Substitutions in a minibinder against an Agarivorans adenosylcobalamin biosynthesis protein

The target was the bifunctional adenosylcobalamin biosynthesis protein from Agarivorans.

Target sequence: MMISLVLGGIRSGKSAWAEQQFKSNSELKPVYIATAKASDEEMSQRIAHHRSLRKASFETHELDYSKEVLSQVVLSYAAKKQPILLECMSTWLGWWLCTNKSVDQQLLDIQQQSATLLASLDELDSDLVIVSNEVGLGLVSDNAMGRRFADELGRLNQALAAKADKVVFVSAGLPLVLKE

Starting binder sequence: SERVIVRYRLRNDEREEIVSVTFDEDALRPLGGDGEAMRERLFFHGYLIVLHYADELDFDYDSVEPVDLEIRR

Co-folded model of the target and the binder:
Amino acid sequence: MMISLVLGGIRSGKSAWAEQQFKSNSELKPVYIATAKASDEEMSQRIAHHRSLRKASFETHELDYSKEVLSQVVLSYAAKKQPILLECMSTWLGWWLCTNKSVDQQLLDIQQQSATLLASLDELDSDLVIVSNEVGLGLVSDNAMGRRFADELGRLNQALAAKADKVVFVSAGLPLVLKE
Amino acid sequence: SERVIVRYRLRNDEREEIVSVTFDEDALRPLGGDGEAMRERLFFHGYLIVLHYADELDFDYDSVEPVDLEIRR
Repeated sequence: MMISLVLGGIRSGKSAWAEQQFKSNSELKPVYIATAKASDEEMSQRIAHHRSLRKASFETHELDYSKEVLSQVVLSYAAKKQPILLECMSTWLGWWLCTNKSVDQQLLDIQQQSATLLASLDELDSDLVIVSNEVGLGLVSDNAMGRRFADELGRLNQALAAKADKVVFVSAGLPLVLKE
Repeated sequence: SERVIVRYRLRNDEREEIVSVTFDEDALRPLGGDGEAMRERLFFHGYLIVLHYADELDFDYDSVEPVDLEIRR
């Protein structure tokens, strides 16, 4: 099994490239784990075409933050030998930064959740592709929350890259292999 | 039950429109609280969700502007 990290900026083509890594050669339908979900009817309708195309190729699992933990969801699908597309680390991290806790406690939670996820990668029994954003490409504003998010996402991306077998940076729809 | 609706203005060369991100009661329980800190957190998280769907929403990235936050009980 192989762990791949796919990085890129906004509208870089990283999601499309990551999806294309799941060719129809697999006997098991891959799962798309969504860390961001459309939260109202208008947004859902606007993105429905893209969701429809994805459902032809992937089983979809939208993360329910009230009931489940990302690392456990990843391990559960890996135990079934299903290939996994995890998209994306930015919205997952953003959730933890937005809890009704002090900044210090939010950061401790992020560190704990990240460590738990990274540890689960050592136990993985299936192929995993992780999509994340490169923070230096204009993702967030230069304010205190944006700076905290950039710091924590950058730390997470480095830790994920250390665990990954392959790291690809996607720019203008073209992959640049950083690690293999 | 309580929901919070956060709205953003988006535009491209052809049109301008409002999109919303809704935080329902289950999402609000861990995100809850009052005041400006809660509003800042919800605008930030909603912004990340809007950007996640940038390709599907077809908007200029620099056009995303927060509009308002509505608490619906």

All structures and binding outcomes described here were predicted by computation, not measured.

In trial 1, leucine in place of the binder's Phe44 probably impaired binding, according to the prediction. From the second helix, the phenylalanine had lain against the target's Val140, Met145, Gly146 and Phe149, whereas leucine reached only Met145. This largely nonpolar patch appeared to need the broad surface of the ring. The starting design remained the incumbent, the best design so far.

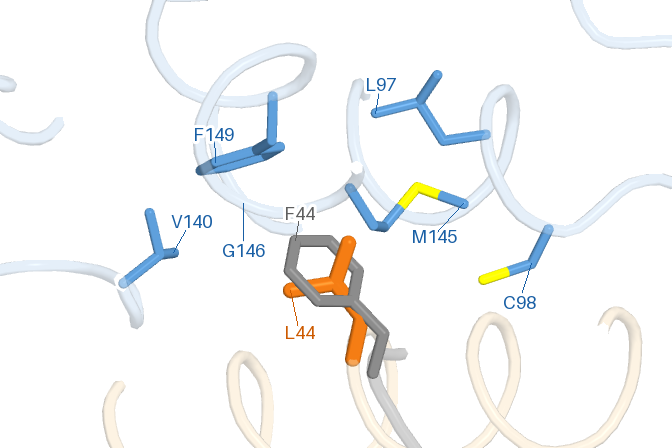
Leucine (orange) in place of Phe44 (gray), with target residues including Val140, Met145, Gly146 and Phe149 in blue. Here and below, any dashes link polar atoms that lie close in one sampled model; some don't hold up in repeat predictions, and the text doesn't count them.

Trial 2 put lysine in place of Tyr61, in a binder loop, and the binder was predicted to stick to the target more tightly. Lysine preserved the contact with the target's Ile10 and added a hydrogen bond to the backbone of its Gly138, while the binder's Asp58 gained a salt bridge to target Arg11. A flexible hydrocarbon stem with a hydrogen-bonding tip may have suited this site. The substitution was carried forward.

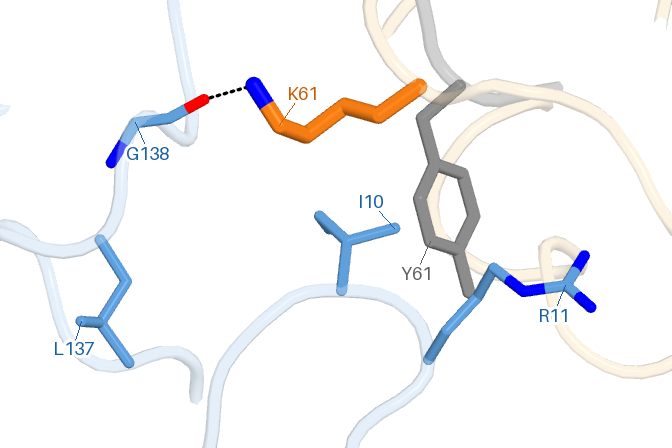
Lysine in place of Tyr61, with target Ile10, Arg11, Leu137 and Gly138.

In trial 3, with lysine in place of Glu40, glutamine in place of Ile49 and tryptophan in place of Tyr53, predicted recognition of the target was far poorer. All three lay in the binder's second helix. Tyr53 had nestled among the target's Ala38, Met43 and Ile47, but tryptophan met only Met43. Glutamine loosened the contact with target Ala36, and position 40 merely grazed target Met145 before and after. A poor fit of the larger ring was plausible, although no single substitution could be blamed. None was kept.

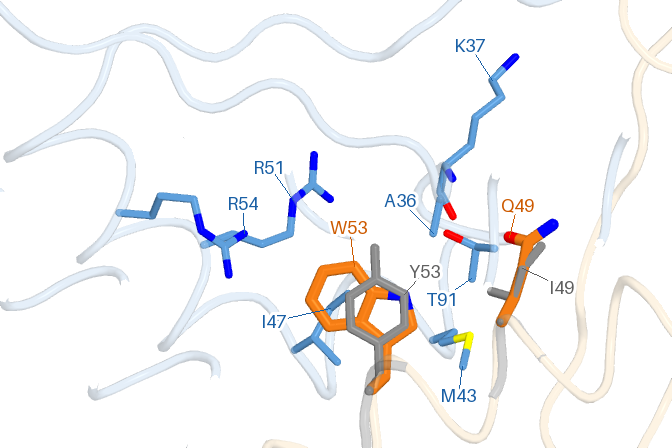
Tryptophan in place of Tyr53 and glutamine in place of Ile49, with target residues including Ala36, Met43 and Ile47.

In trial 4, glycine in place of the binder's Asp58 probably made no difference to modelled binding. This loop position lost its salt bridge to target Arg11, but the binder's Asp55 formed one instead, which may have compensated. The hydrogen bond from binder Lys61 to target Gly138 also disappeared, casting doubt on it as the sole reason for the earlier gain. The incumbent was unchanged.

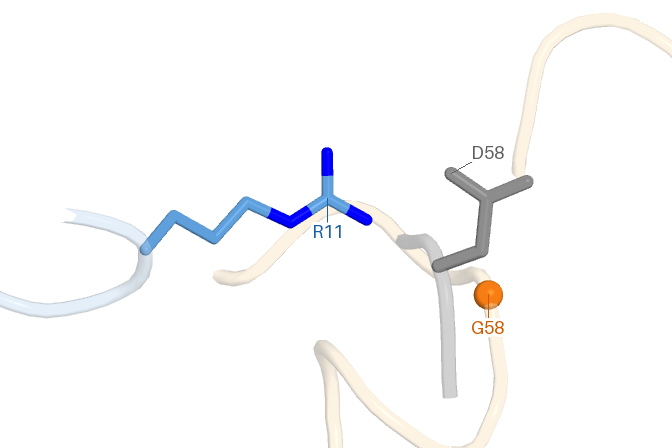
Glycine in place of Asp58, with target Arg11.

Trial 5 introduced leucine in place of His52, in the second helix, and the binder was expected to stick less tightly. Histidine had contacted the target's Ala36, Glu87, Cys88 and Thr91, of which leucine retained only Glu87 and Cys88. This partly polar site seemed better served by a flat, polar ring than by a branched hydrocarbon. Histidine stayed.

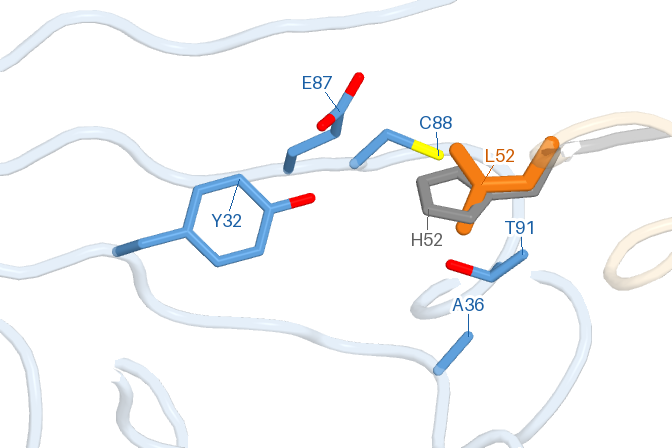
Leucine in place of His52, with target Tyr32, Ala36, Glu87, Cys88 and Thr91.

In the trial 6 variant, with tyrosine in place of Val19 on the binder's second strand, computed recognition of the target was intact. Tyrosine kept valine's contacts with target Met43 and Arg46, reached Glu42 as well, and formed a hydrogen bond to that arginine. The added contacts brought no evident benefit, and valine was retained.

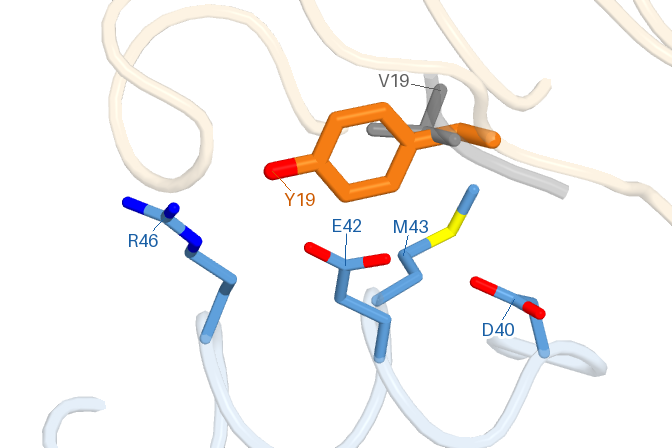
Tyrosine in place of Val19, with target Asp40, Glu42, Met43 and Arg46.

In trial 7, glutamate in place of the binder's loop residue Phe59 probably left predicted binding as it was. A hydrogen bond from this residue's backbone to target Arg11 gave way to a salt bridge with target Arg46. One polar interaction may simply have offset the other, and the incumbent stood.

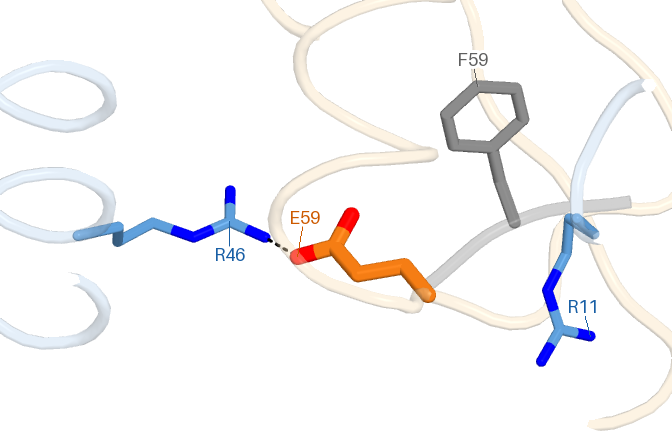
Glutamate in place of Phe59, with the old binder laid onto the new pose beside target Arg11 and Arg46.

Trial 8 combined leucine in place of Arg41, tryptophan in place of Tyr53 and glutamate in place of Asp58. Put simply, the binder was predicted to stick far less tightly. It could not be placed reliably on the target, so its new contacts were unknown. In the incumbent, Arg41 on the second helix had hydrogen-bonded to the target's Asn100 and Cys98 backbone, which a leucine side chain cannot do. Tryptophan at position 53 had now featured in two large setbacks, making it suspect, though neither trial isolated it. The variant was discarded.

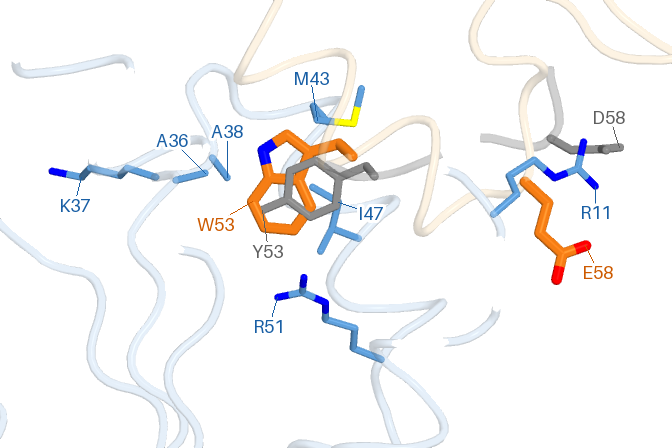
Tryptophan in place of Tyr53 and glutamate in place of Asp58, with target residues including Arg11, Ala38, Met43 and Ile47.

In trial 9, with glutamate in place of Pro30 in the binder's first helix, predicted recognition of the target was better. Both residues rested on target Trp95 and shared a backbone hydrogen bond with target Asn100, so the direct contacts did not explain the gain. Nearby, the binder's Ala27 came to lie against that tryptophan and its Gly32 backbone bonded to that asparagine. Removing the rigid proline may have let the segment settle more closely. This variant became the incumbent.

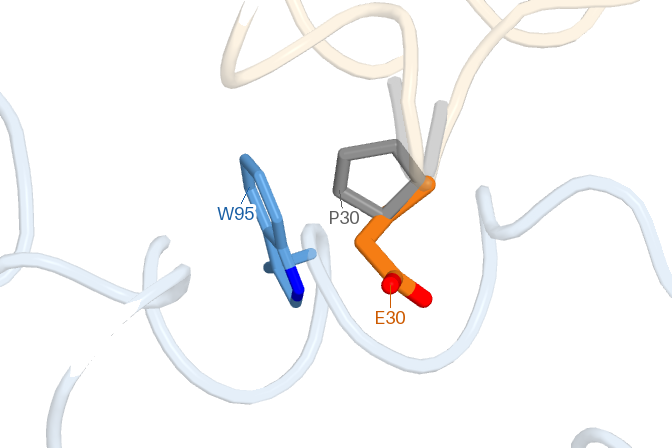
Glutamate in place of Pro30, with target Trp95.

In trial 10, glutamate in place of the binder's Asp34 probably had no effect on computed binding. Neither residue made lasting contact with the target from this loop, and the charge was the same. The substitution was not adopted.

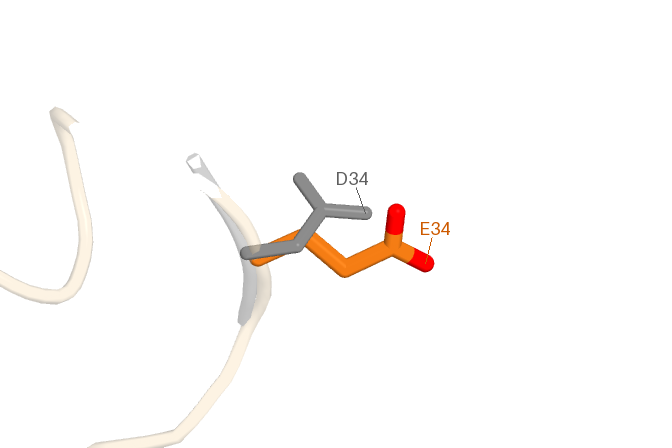
Glutamate in place of Asp34, with no target residue near enough to be drawn.

Trial 11 put phenylalanine in place of the recently adopted Glu30, and the binder was expected to stick much as before. The ring spread beyond target Trp95 to Tyr65, Trp96 and Thr99. However, the backbone bond to target Asn100 was lost, as were the hydrogen bonds from binder Arg41 to target Cys98 and Asn100. Wider packing may have balanced those losses. The similar showing of such unlike side chains also suggested that the earlier benefit came from removing proline. Glutamate stayed.

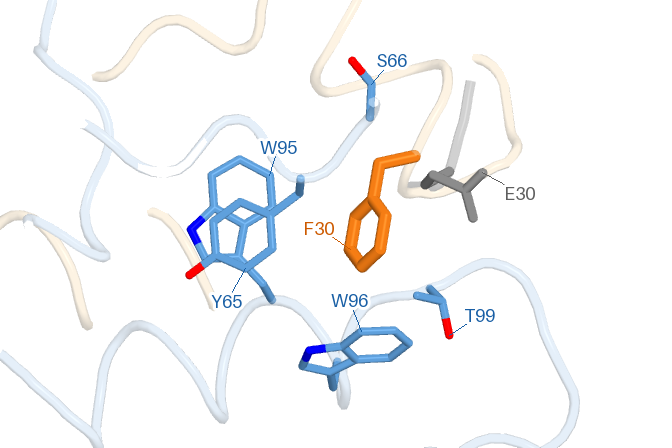
Phenylalanine in place of Glu30, with target Tyr65, Ser66, Trp95, Trp96 and Thr99.

In the trial 12 variant, with glutamine in place of Asp26 in the binder's first helix, modelled recognition was preserved. Aspartate had only brushed target Ser66, and glutamine lay just as lightly against target Asp64, Ser66 and Lys67. Charge seemed to matter little at this edge of the interface, and the incumbent was kept.

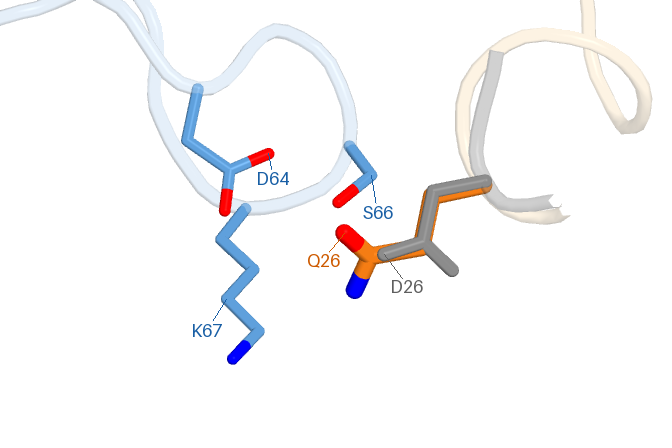
Glutamine in place of Asp26, with target Asp64, Ser66 and Lys67.

In trial 13, leucine in place of Glu56, in the binder's second helix, probably made no difference to predicted binding. Both side chains leaned on the target's Ile47 and His50, and leucine also met its Arg46. The position apparently offered packing that either residue could supply. Glutamate was retained.

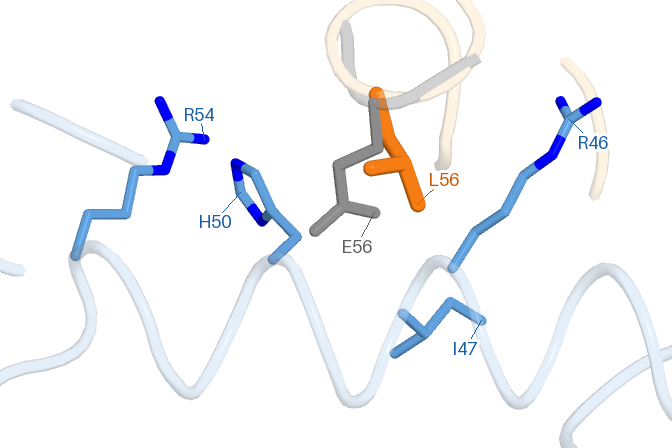
Leucine in place of Glu56, with target Arg46, Ile47, His50 and Arg54.

Trial 14 brought together proline in place of Thr22, valine in place of Glu30 and methionine in place of His52, and the binder was predicted to hold the target less tightly. On the second strand, proline, which has no backbone amide hydrogen, lost threonine's hydrogen bond to target Ser39. Valine kept glutamate's contacts and added target Thr99. Methionine stayed against the target's Glu87 and Thr91 but exchanged Ala36 for Ala34 and Cys88, and binder Asp55 lost its salt bridge to target Arg11. The result was consistent with a preference for histidine at position 52, but the effects could not be separated. The incumbent stood.

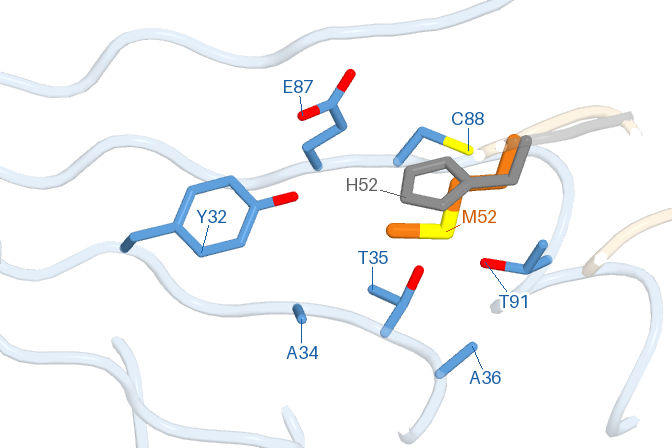
Methionine in place of His52, with target residues including Ala34, Ala36, Glu87, Cys88 and Thr91.

In trial 15, with phenylalanine in place of Tyr8, alanine in place of Val50 and glycine in place of Asp58, predicted recognition of the target was better. Position 8, on the binder's first strand, had no persistent target contact in either form. Alanine in the second helix gave up a faint contact with target Met43, and position 58 still only skimmed target Arg11. The gains arose elsewhere on the first strand, where Arg3 and Arg7 formed salt bridges with target Glu41 and Glu42, respectively, and binder Ile5 settled against the latter. The binder may have shifted on the target, but no one substitution could be credited, and glycine alone had been neutral in an earlier incumbent. All three were carried forward.

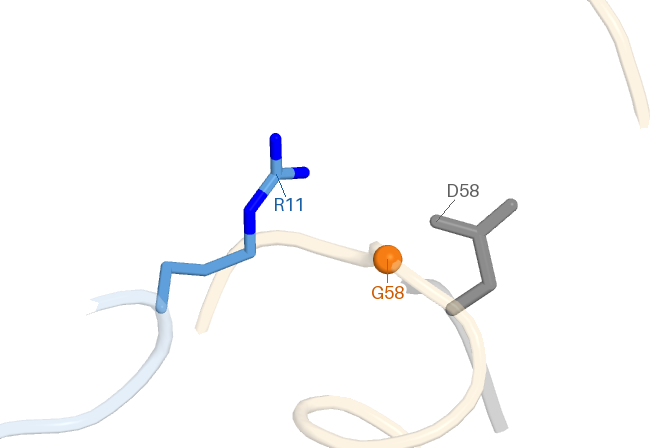
Glycine in place of Asp58, with the old binder laid onto the new pose beside target Arg11.

This variant was the best design overall, differing from the start by Phe8, Glu30, Ala50, Gly58 and Lys61. Its predicted binding was far better than that of the starting design, and its interface was modelled with confidence.

Final binder sequence: SERVIVRFRLRNDEREEIVSVTFDEDALRELGGDGEAMRERLFFHGYLIALHYADELGFDKDSVEPVDLEIRR

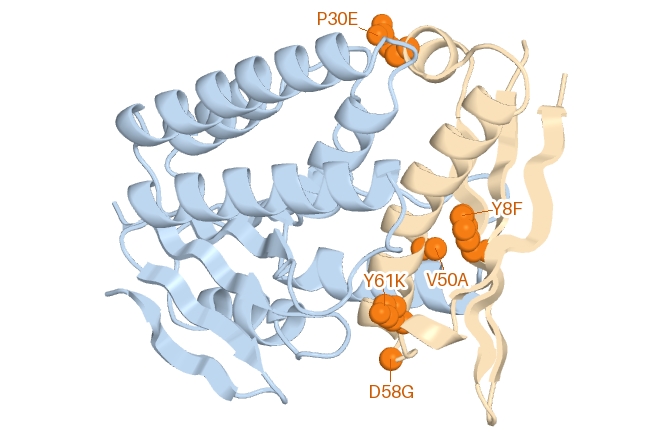
The final complex, with the target pale blue, the binder pale orange and the side chains that differ from the start as orange spheres.

Overall, the predictions favored an interface carried by the binder's second helix. They preferred an aromatic ring at position 44 for the patch around target Met145 and Phe149, and histidine at 52 beside target Glu87. Less certainly, since these changed only in combinations, they favored tyrosine at 53 against target Ala38 and Ile47, and arginine at 41 for hydrogen bonds to target Cys98 and Asn100. Around this core, they favored lysine at 61 near target Ile10 and Gly138, and glutamate or phenylalanine over proline at 30 on target Trp95. The best model also set binder arginines opposite target Glu41 and Glu42. Binder positions 19, 26, 34, 56, 58 and 59 tolerated the single substitutions tried, without benefit. The predictions argued against leucine at 44 or 52 and against the combinations containing tryptophan at 53 or methionine at 52, and extra contacts alone were no assurance of a better design.